Tuning a minibinder against ribosomal RNA large subunit methyltransferase H

The target is ribosomal RNA large subunit methyltransferase H from Clostridia.

Target sequence: MRLRIVCVGKIREKWLSEGIAEYRKRLSRYCETEIVEVPDSPDSLPDKQIAGREGAAILSRVKSSSVVWLMDLSGETMDSAGFSRELMKGFENGGSEITIVIGGSNGFSDEVIDRADRRIRFSDMTFTHPMSRLILLEQCFRAFKIARGETYHK

Starting binder: DPYSIILKEAKEEVEKKFPNNNKSYLDEATDKIMGLLLEFADKGVKLGDYKDEIVKIIKDKLRKEVKVSDEVLEFASKVGIELWVKYIQ

Here is the predicted structure of the unmutated complex.
Amino acid sequence: MRLRIVCVGKIREKWLSEGIAEYRKRLSRYCETEIVEVPDSPDSLPDKQIAGREGAAILSRVKSSSVVWLMDLSGETMDSAGFSRELMKGFENGGSEITIVIGGSNGFSDEVIDRADRRIRFSDMTFTHPMSRLILLEQCFRAFKIARGETYHK
Amino acid sequence: DPYSIILKEAKEEVEKKFPNNNKSYLDEATDKIMGLLLEFADKGVKLGDYKDEIVKIIKDKLRKEVKVSDEVLEFASKVGIELWVKYIQ
């Protein structure tokens, strides 16, 4: 099983990169994890042009065979048990690979949306994109613990 | 925006040229080609000036990563560069 996380931008804070590395290590017991960073765009470009450029970069890192989910504010929500079930179903249906995309501040291009199989969100509250990367990894780890009946979620 | 236009028009032209090929494989190849064009441009390369060199590099890099022929890679690369020159340069 392989989890690919395609993210716009780099992690600049050491504590956050260390937290990300820790959850990747924890996930390694259950699946291969890959984090792919694509460049963010200069703030000087118009917003739609930023989204289009980032979208082209995102799509270049997605395999034709992969199931693609977007972390998107208009996406569906679910509880931890629901996310666990849907993540496991995604691996069964996607040739044992899921790509989850965390976009930039200007959202997703139409081409990325058209490619996506699902759009999901963590909650009605929003998080910064760097924090979303860490939160996503923790939720994926929790999903594996739930799916395997292992103690973690209290 | 010009990036979305290039990608959409390139995919349409590639599909028209190779109508019997798997659309997902054609689209994947075009997406990967666009990613390489972005990398060249980020390094300051004027794509129109180095078309033949860029096409060769793209073919060499992607030959083992995609499920399309060298003929498809060559055509899609040329179309991608031509559209880039049209809409960005």
């Amino acid at each position: 099983m392989r989890l690919r996380i395609v993210c716009v931008g780099k992690i600049r804070e050491k504590w956050l990169s260390e937290g990300i590395a820790e959850y990747r290590k924890r996930l390694s017991r259950y699946c291969e994890t890959e984090i792919v960073e694509v460049p963010d765009s200069p703030d000087s470009l118009p917003d739609k042009q930023i989204a289009g450029r980032e979208g082209a970069a995102i799509l270049s890192r997605v395999k034709s065979s992969s199931v693609v989910w977007l972390m998107d504010l208009s996406g569906e929500t679910m509880d931890s048990a629901g996310f666990s079930r849907e993540l496991m179903k995604g691996f069964e249906n996607g040739g044992s690979e899921i790509t989850i995309v965390i976009g930039g501040s200007n959202g997703f291009s139409d081409e990325v949306i058209d490619r996506a199989d699902r759009r999901i969100r963590f909650s009605d509250m929003t998080f910064t994109h760097p924090m979303s990367r860490l939160i996503l990894l923790e939720q994926c780890f929790r999903a594996f613990k739930i799916a395997r009946g292992e103690t973690y979620h209290k | 925006d010009p990036y979305s236009i290039i990608l959409k028009e390139a995919k349409e032209e590639v599909e028209k040229k190779f109508p019997n090929n798997n659309k997902s494989y054609l689209d994947e190849a075009t997406d990967k080609i666009m990613g390489l064009l972005l990398e060249f441009a980020d390094k300051g390369v004027k794509l129109g000036d180095y078309k033949d060199e860029i096409v060769k590099i793209i073919k060499d890099k992607l030959r083992k990563e995609v499920k399309v022929s060298d003929e498809v890679l060559e055509f899609a690369s040329k179309v991608g560069i031509e559209l880039w020159v049209k809409y960005i340069q």

Every structure and outcome here is a computed prediction, and none has been confirmed by experiment.

1. Would swapping the binder's Ser4 to Arg and Lys11 to Leu weaken or strengthen binding? Result: Much weaker, the prediction says. Both sit in the binder's first helix, where Ser4 hydrogen-bonds to the target's Glu111 and Lys11 has no lasting contact. Arginine might seem a natural partner for glutamate, but this candidate has no reliable bound structure, and either swap could be responsible. The starting binder remains the working design.

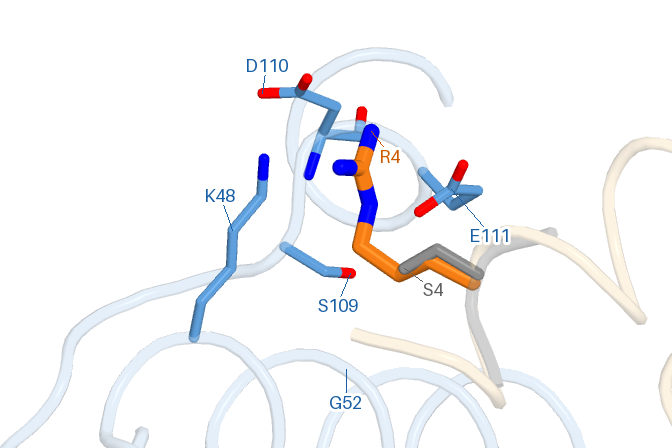
Ser4 to Arg, overlaid on the earlier pose near the target's Gly52, Ser109 and Glu111, with the old side chain gray, the new one orange and target residues blue. The close-ups each come from a single predicted structure, whose polar contacts are dashed; the text follows the consensus of the predictions, so the two can differ.

2. Do Glu28 to Ala and Asp42 to Met hurt or help the binder? Result: They hurt predicted binding badly. In the binder's second helix, Glu28 hydrogen-bonds to both the backbone and side chain of the target's Ser64, while Asp42 forms a salt bridge with the target's Arg53. Neither nonpolar replacement can supply those bonds, which may be why no convincing complex emerges. Both swaps are dropped.

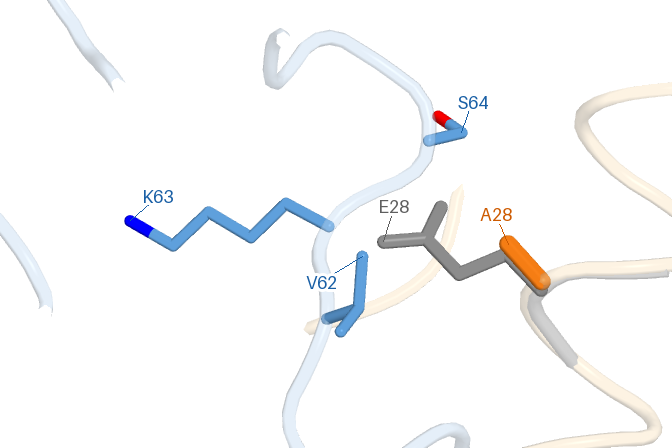
Glu28 to Ala, overlaid on the earlier pose beside the target's Val62, Lys63 and Ser64.

3. If the budget covers only improvements, does the binder's Tyr25 to Lys qualify? Result: It doesn't; predicted binding falls sharply. Tyr25, in the second helix, only grazes the target's Ser64, yet with lysine the binder has no dependable placement. So faint a contact doesn't explain the loss, though the ring might support the binder's own fold. Tyr25 stays.

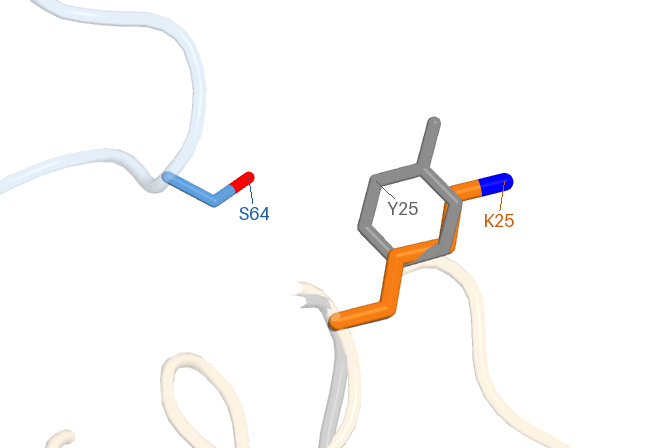
Tyr25 to Lys, overlaid on the earlier pose near the target's Ser64.

4. Consider Ser24 to Ala with Asp52 to Asn in the binder. Do they raise, lower or preserve binding? Result: They raise predicted binding. Position 24, in the second helix, skims the target's Ser64 before and after, and position 52, in the third, has no regular target contact either way. These contacts don't account for the gain, although alanine generally favors a helix more than serine does. Both swaps enter the working design.

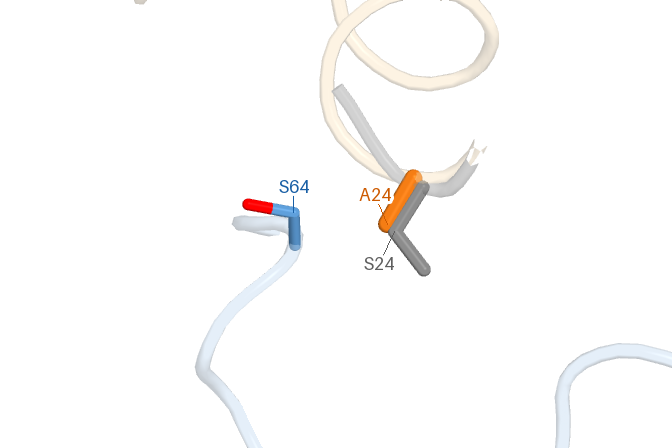
Ser24 to Ala near the target's Ser64.

5. Where does swapping the binder's Asp42 to Glu leave it relative to the working design? Result: Far behind in predicted binding. The charge is unchanged, but the salt bridge with the target's Arg53 dwindles to a marginal touch. The binder's Leu7 picks up packing against the target's Glu111, evidently too little to compensate. One extra carbon seems to put the acid out of position, so Asp42 is kept.

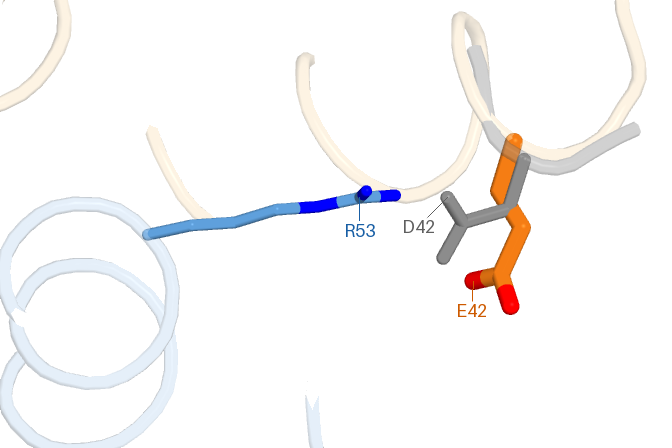
Asp42 to Glu beside the target's Arg53.

6. Would a candidate with Pro2 to Asn and Glu28 to Trp bind more weakly or more strongly? Result: Far more weakly, as modelled. The binder's Pro2, at the start of the first helix, rests against the target's Gln49. Its Glu28 lies along the target's Lys63 and Ser64, hydrogen-bonding to the latter. The candidate finds no trustworthy pose and is set aside. A bulky ring may be a poor substitute for the acid, but losing proline could also matter.

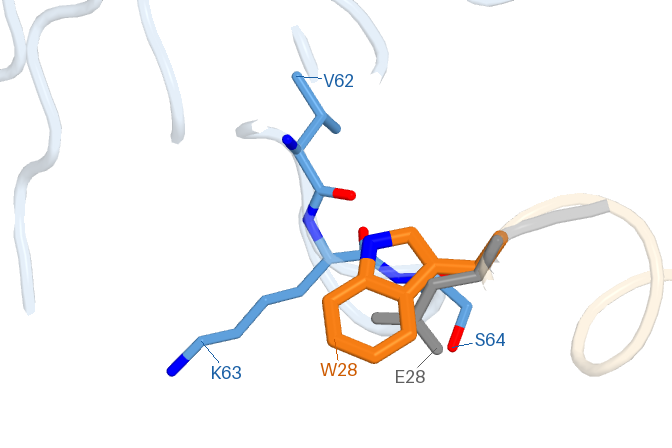
Glu28 to Trp, overlaid on the earlier pose beside the target's Val62, Lys63 and Ser64.

7. Does the binder's Lys8 to Arg hurt or help? Result: It helps predicted binding. From the first helix, lysine hardly reaches the target's Glu111, whereas arginine forms a salt bridge with it. The binder's Leu7 also shifts its packing from the target's Ala56 to Glu111. Arginine's longer reach and broad charged tip probably make the pairing easier. Arg8 joins the working design.

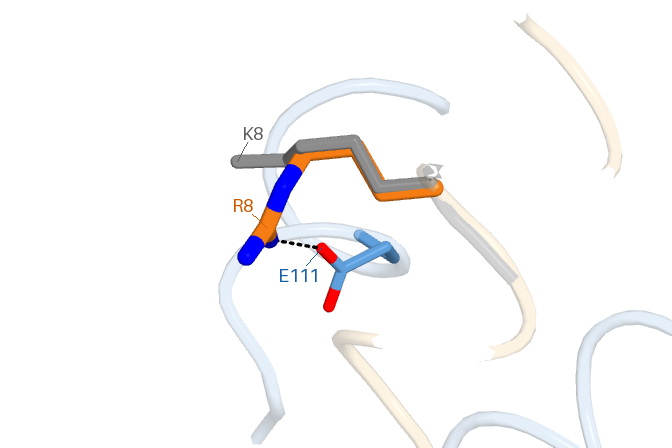
Lys8 to Arg beside the target's Glu111.

8. Do the binder swaps Glu28 to Ala and Lys32 to Leu earn a place on a budget reserved for better binding? Result: They don't; computed binding drops steeply. Ala28 gives up glutamate's hydrogen bonds and packing, and merely brushes the target's Ser64. One turn along the helix, Lys32 donates a hydrogen bond to the backbone of the target's Ser60, which Leu32 cannot do. Stripping polar contacts from this stretch is the likely cost, though each swap's share is unknown. Neither is kept.

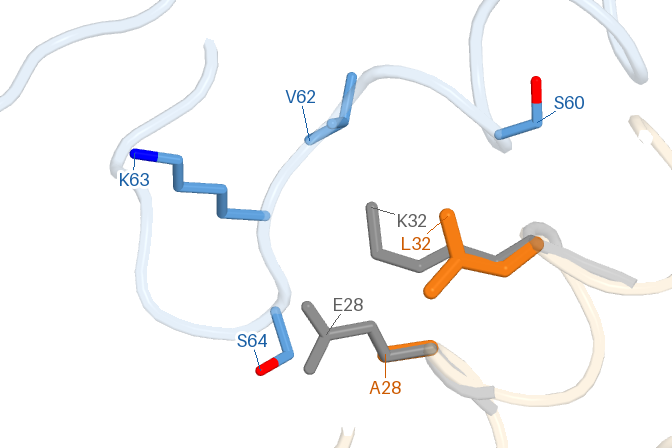
Glu28 to Ala and Lys32 to Leu, near the target's Ser60, Lys63 and Ser64.

9. Take the binder's Leu38 to Thr. Is binding raised, lowered or preserved? Result: Greatly lowered, by prediction. Leu38 extends from the second helix to pack against Arg53, Ala56 and Ala57 on a target helix. With threonine, no credible bound arrangement appears. A shorter, more polar side chain presumably cannot cover the two alanines and the arginine's hydrocarbon stem. Leu38 stays.

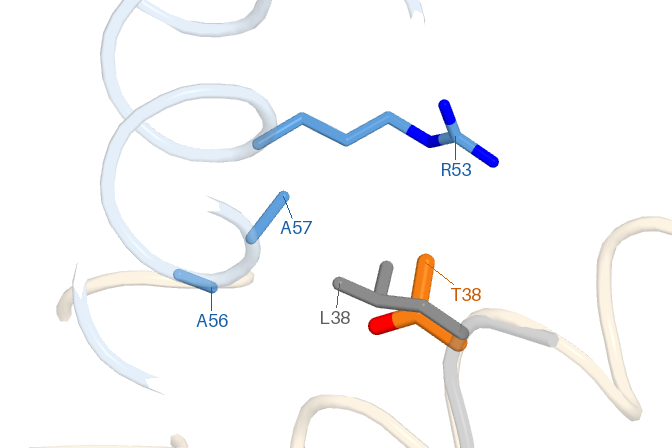
Leu38 to Thr, overlaid on the earlier pose against the target's Arg53, Ala56 and Ala57.

10. How does a binder with Asp31 to Gln stand against the working design? Result: About level in predicted binding. In the second helix, glutamine keeps aspartate's packing on the target's Leu59 and adds a hydrogen bond to that residue's backbone. Meanwhile the binder's Glu28 and Lys32 lose their bonds to the backbones of the target's Ser64 and Ser60, respectively. Gain and losses may simply cancel, and the swap is not adopted.

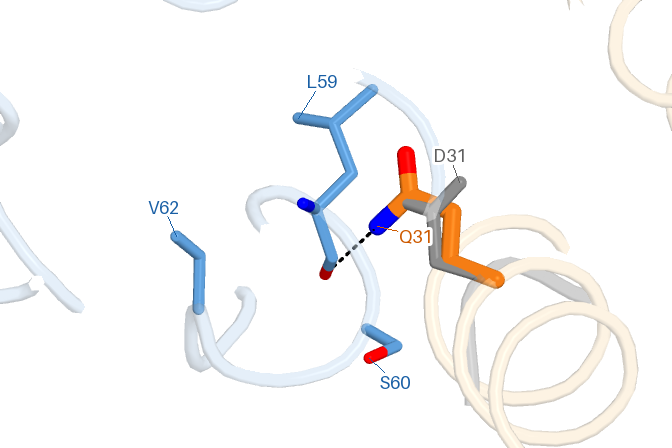
Asp31 to Gln near the target's Leu59, Ser60 and Val62.

11. Would Pro2 to Leu with Glu28 to Tyr make the binder's hold weaker or stronger? Result: Much weaker, the model expects. The swaps replace the proline that touches the target's Gln49 and the acid that bonds to the target's Ser64, leaving the binding pose uncertain. Every candidate so far that replaces Glu28 fares badly, which suggests it matters, but each carries a second swap. The working design is unchanged.

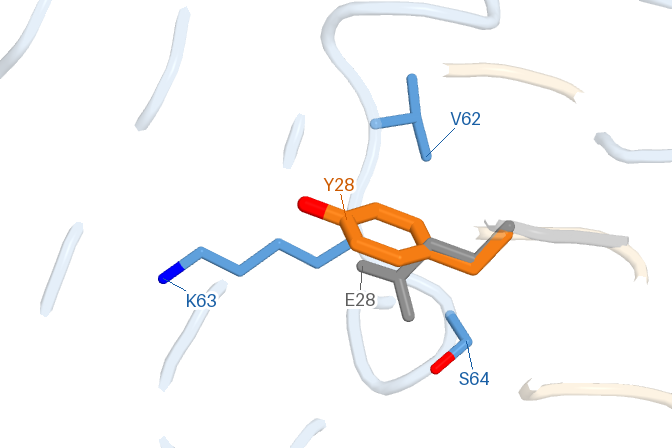
Glu28 to Tyr, overlaid on the earlier pose beside the target's Val62, Lys63 and Ser64.

12. Do the binder swaps Tyr3 to Phe and Asp31 to Glu hurt or help? Result: They hurt predicted binding. In the first helix, Phe3 retains tyrosine's packing on the target's Gly52 and Arg53 and adds contact with Gln49. Glu31 meets the target's Leu59 just as aspartate does. Nothing in these contacts explains the decline, and it can't be pinned on either swap. Both are discarded.

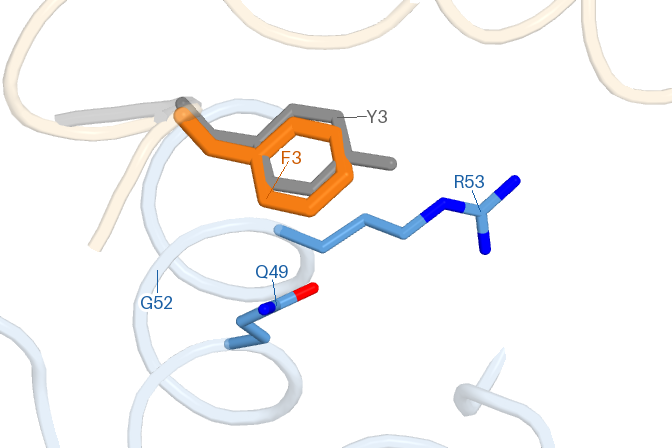
Tyr3 to Phe beside the target's Gln49, Gly52 and Arg53.

13. With funds only for tighter binders, do Asp1 to Gly and Ser4 to Gln make the cut? Result: They don't; predicted binding is far lower. At the binder's tip, Asp1 leans on the target's Lys48 and Gln49, contacts that glycine loses. Gln4 keeps serine's hydrogen bond to the target's Glu111 and adds packing on Gly52, Ser109 and Glu111. Losing an acid near the target's lysine may be costly, or glutamine may crowd a spot suited to something small. Asp1 and Ser4 stay.

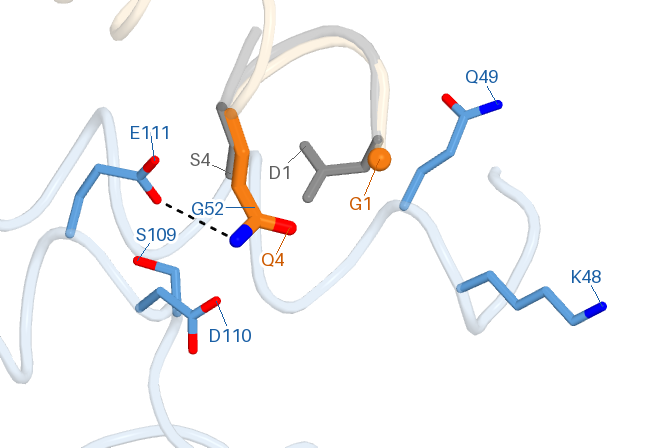
Ser4 to Gln and Asp1 to Gly, near the target's Lys48, Gln49, Gly52, Ser109 and Glu111.

14. Consider the binder's Asp31 to Tyr with Ser77 to Gly. Does binding rise, fall or hold? Result: It is predicted to rise. Tyr31 packs on the target's Leu59, plausibly a better match for an aromatic ring than for an acid. Position 77, in the fourth helix, makes no consistent target contact before or after. Elsewhere in the binder, Leu7 regains the target's Ala56 and Lys11 forms a salt bridge with the target's Glu111, while Ser4 loses its hydrogen bond there. The swaps share the credit, and both join the working design.

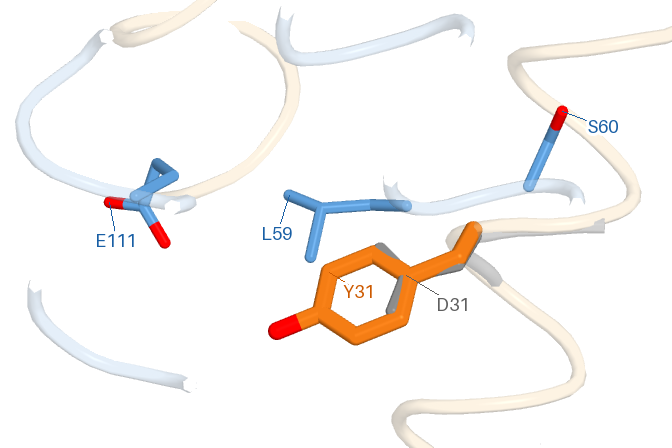
Asp31 to Tyr, with the target's Leu59, Ser60 and Glu111.

15. Where do Glu15 to Arg and Asn52 to Asp put the binder relative to the working design? Result: Roughly level, as computed. Neither position, in the first and third helices respectively, holds a stable contact with the target before or after. Restoring Asp52 at no apparent cost hints that Ala24 mattered more in candidate 4, though the accompanying swap clouds that inference. Neither change is carried forward.

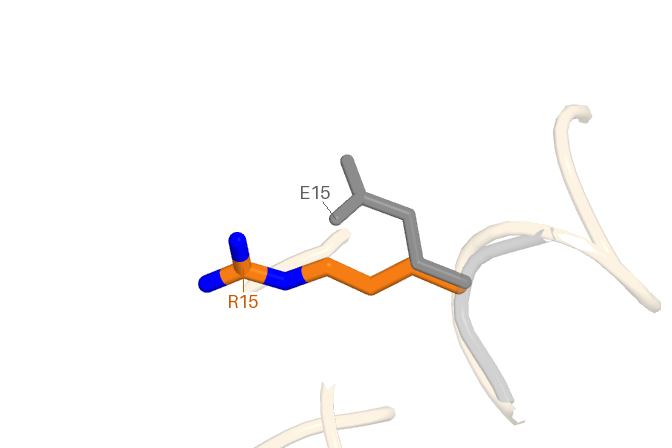
Glu15 to Arg, with no target residue close enough to be drawn.

The best design is candidate 14, which carries Lys8 to Arg, Ser24 to Ala, Asp31 to Tyr, Asp52 to Asn and Ser77 to Gly. It has a confidently modelled interface and is predicted to bind far better than the starting binder.

Final binder: DPYSIILREAKEEVEKKFPNNNKAYLDEATYKIMGLLLEFADKGVKLGDYKNEIVKIIKDKLRKEVKVSDEVLEFAGKVGIELWVKYIQ

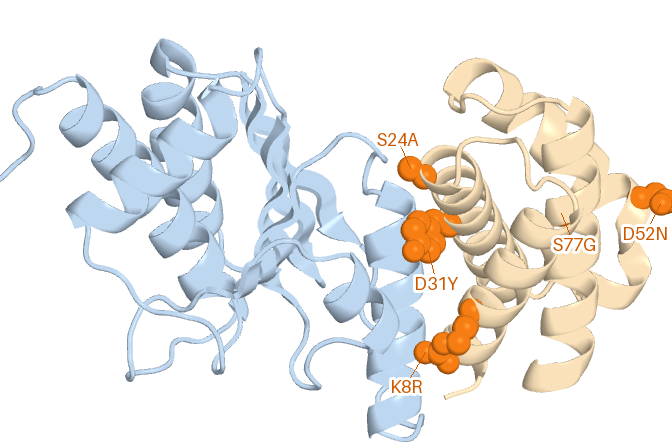
The final complex, with the target pale blue, the binder pale orange and side chains that differ from the start as orange spheres.

For this target, the predictions favor nonpolar packing flanked by well-placed charges. On the binder's second helix, Met34 and Leu38 cover the target's Ala56, Leu38 also reaches Arg53 and Ala57, and Tyr31 lies against Leu59. On either side, the binder needs a short acid at 42 for the target's Arg53, and probably glutamate at 28 for its Ser64.

On the binder's first helix, the predictions favor arginine at 8, pairing with the target's Glu111 alongside Lys11, with Leu7 packed nearby. The binder's Asp1, Pro2 and Tyr3 cover the target helix from Lys48 to Arg53.

The clearest swaps to avoid in the binder are lengthening Asp42, shrinking Leu38 to a polar residue and replacing Tyr25 with lysine. Replacing Glu28, enlarging Ser4 and altering the first three residues also look risky, though those changes appear only in paired swaps.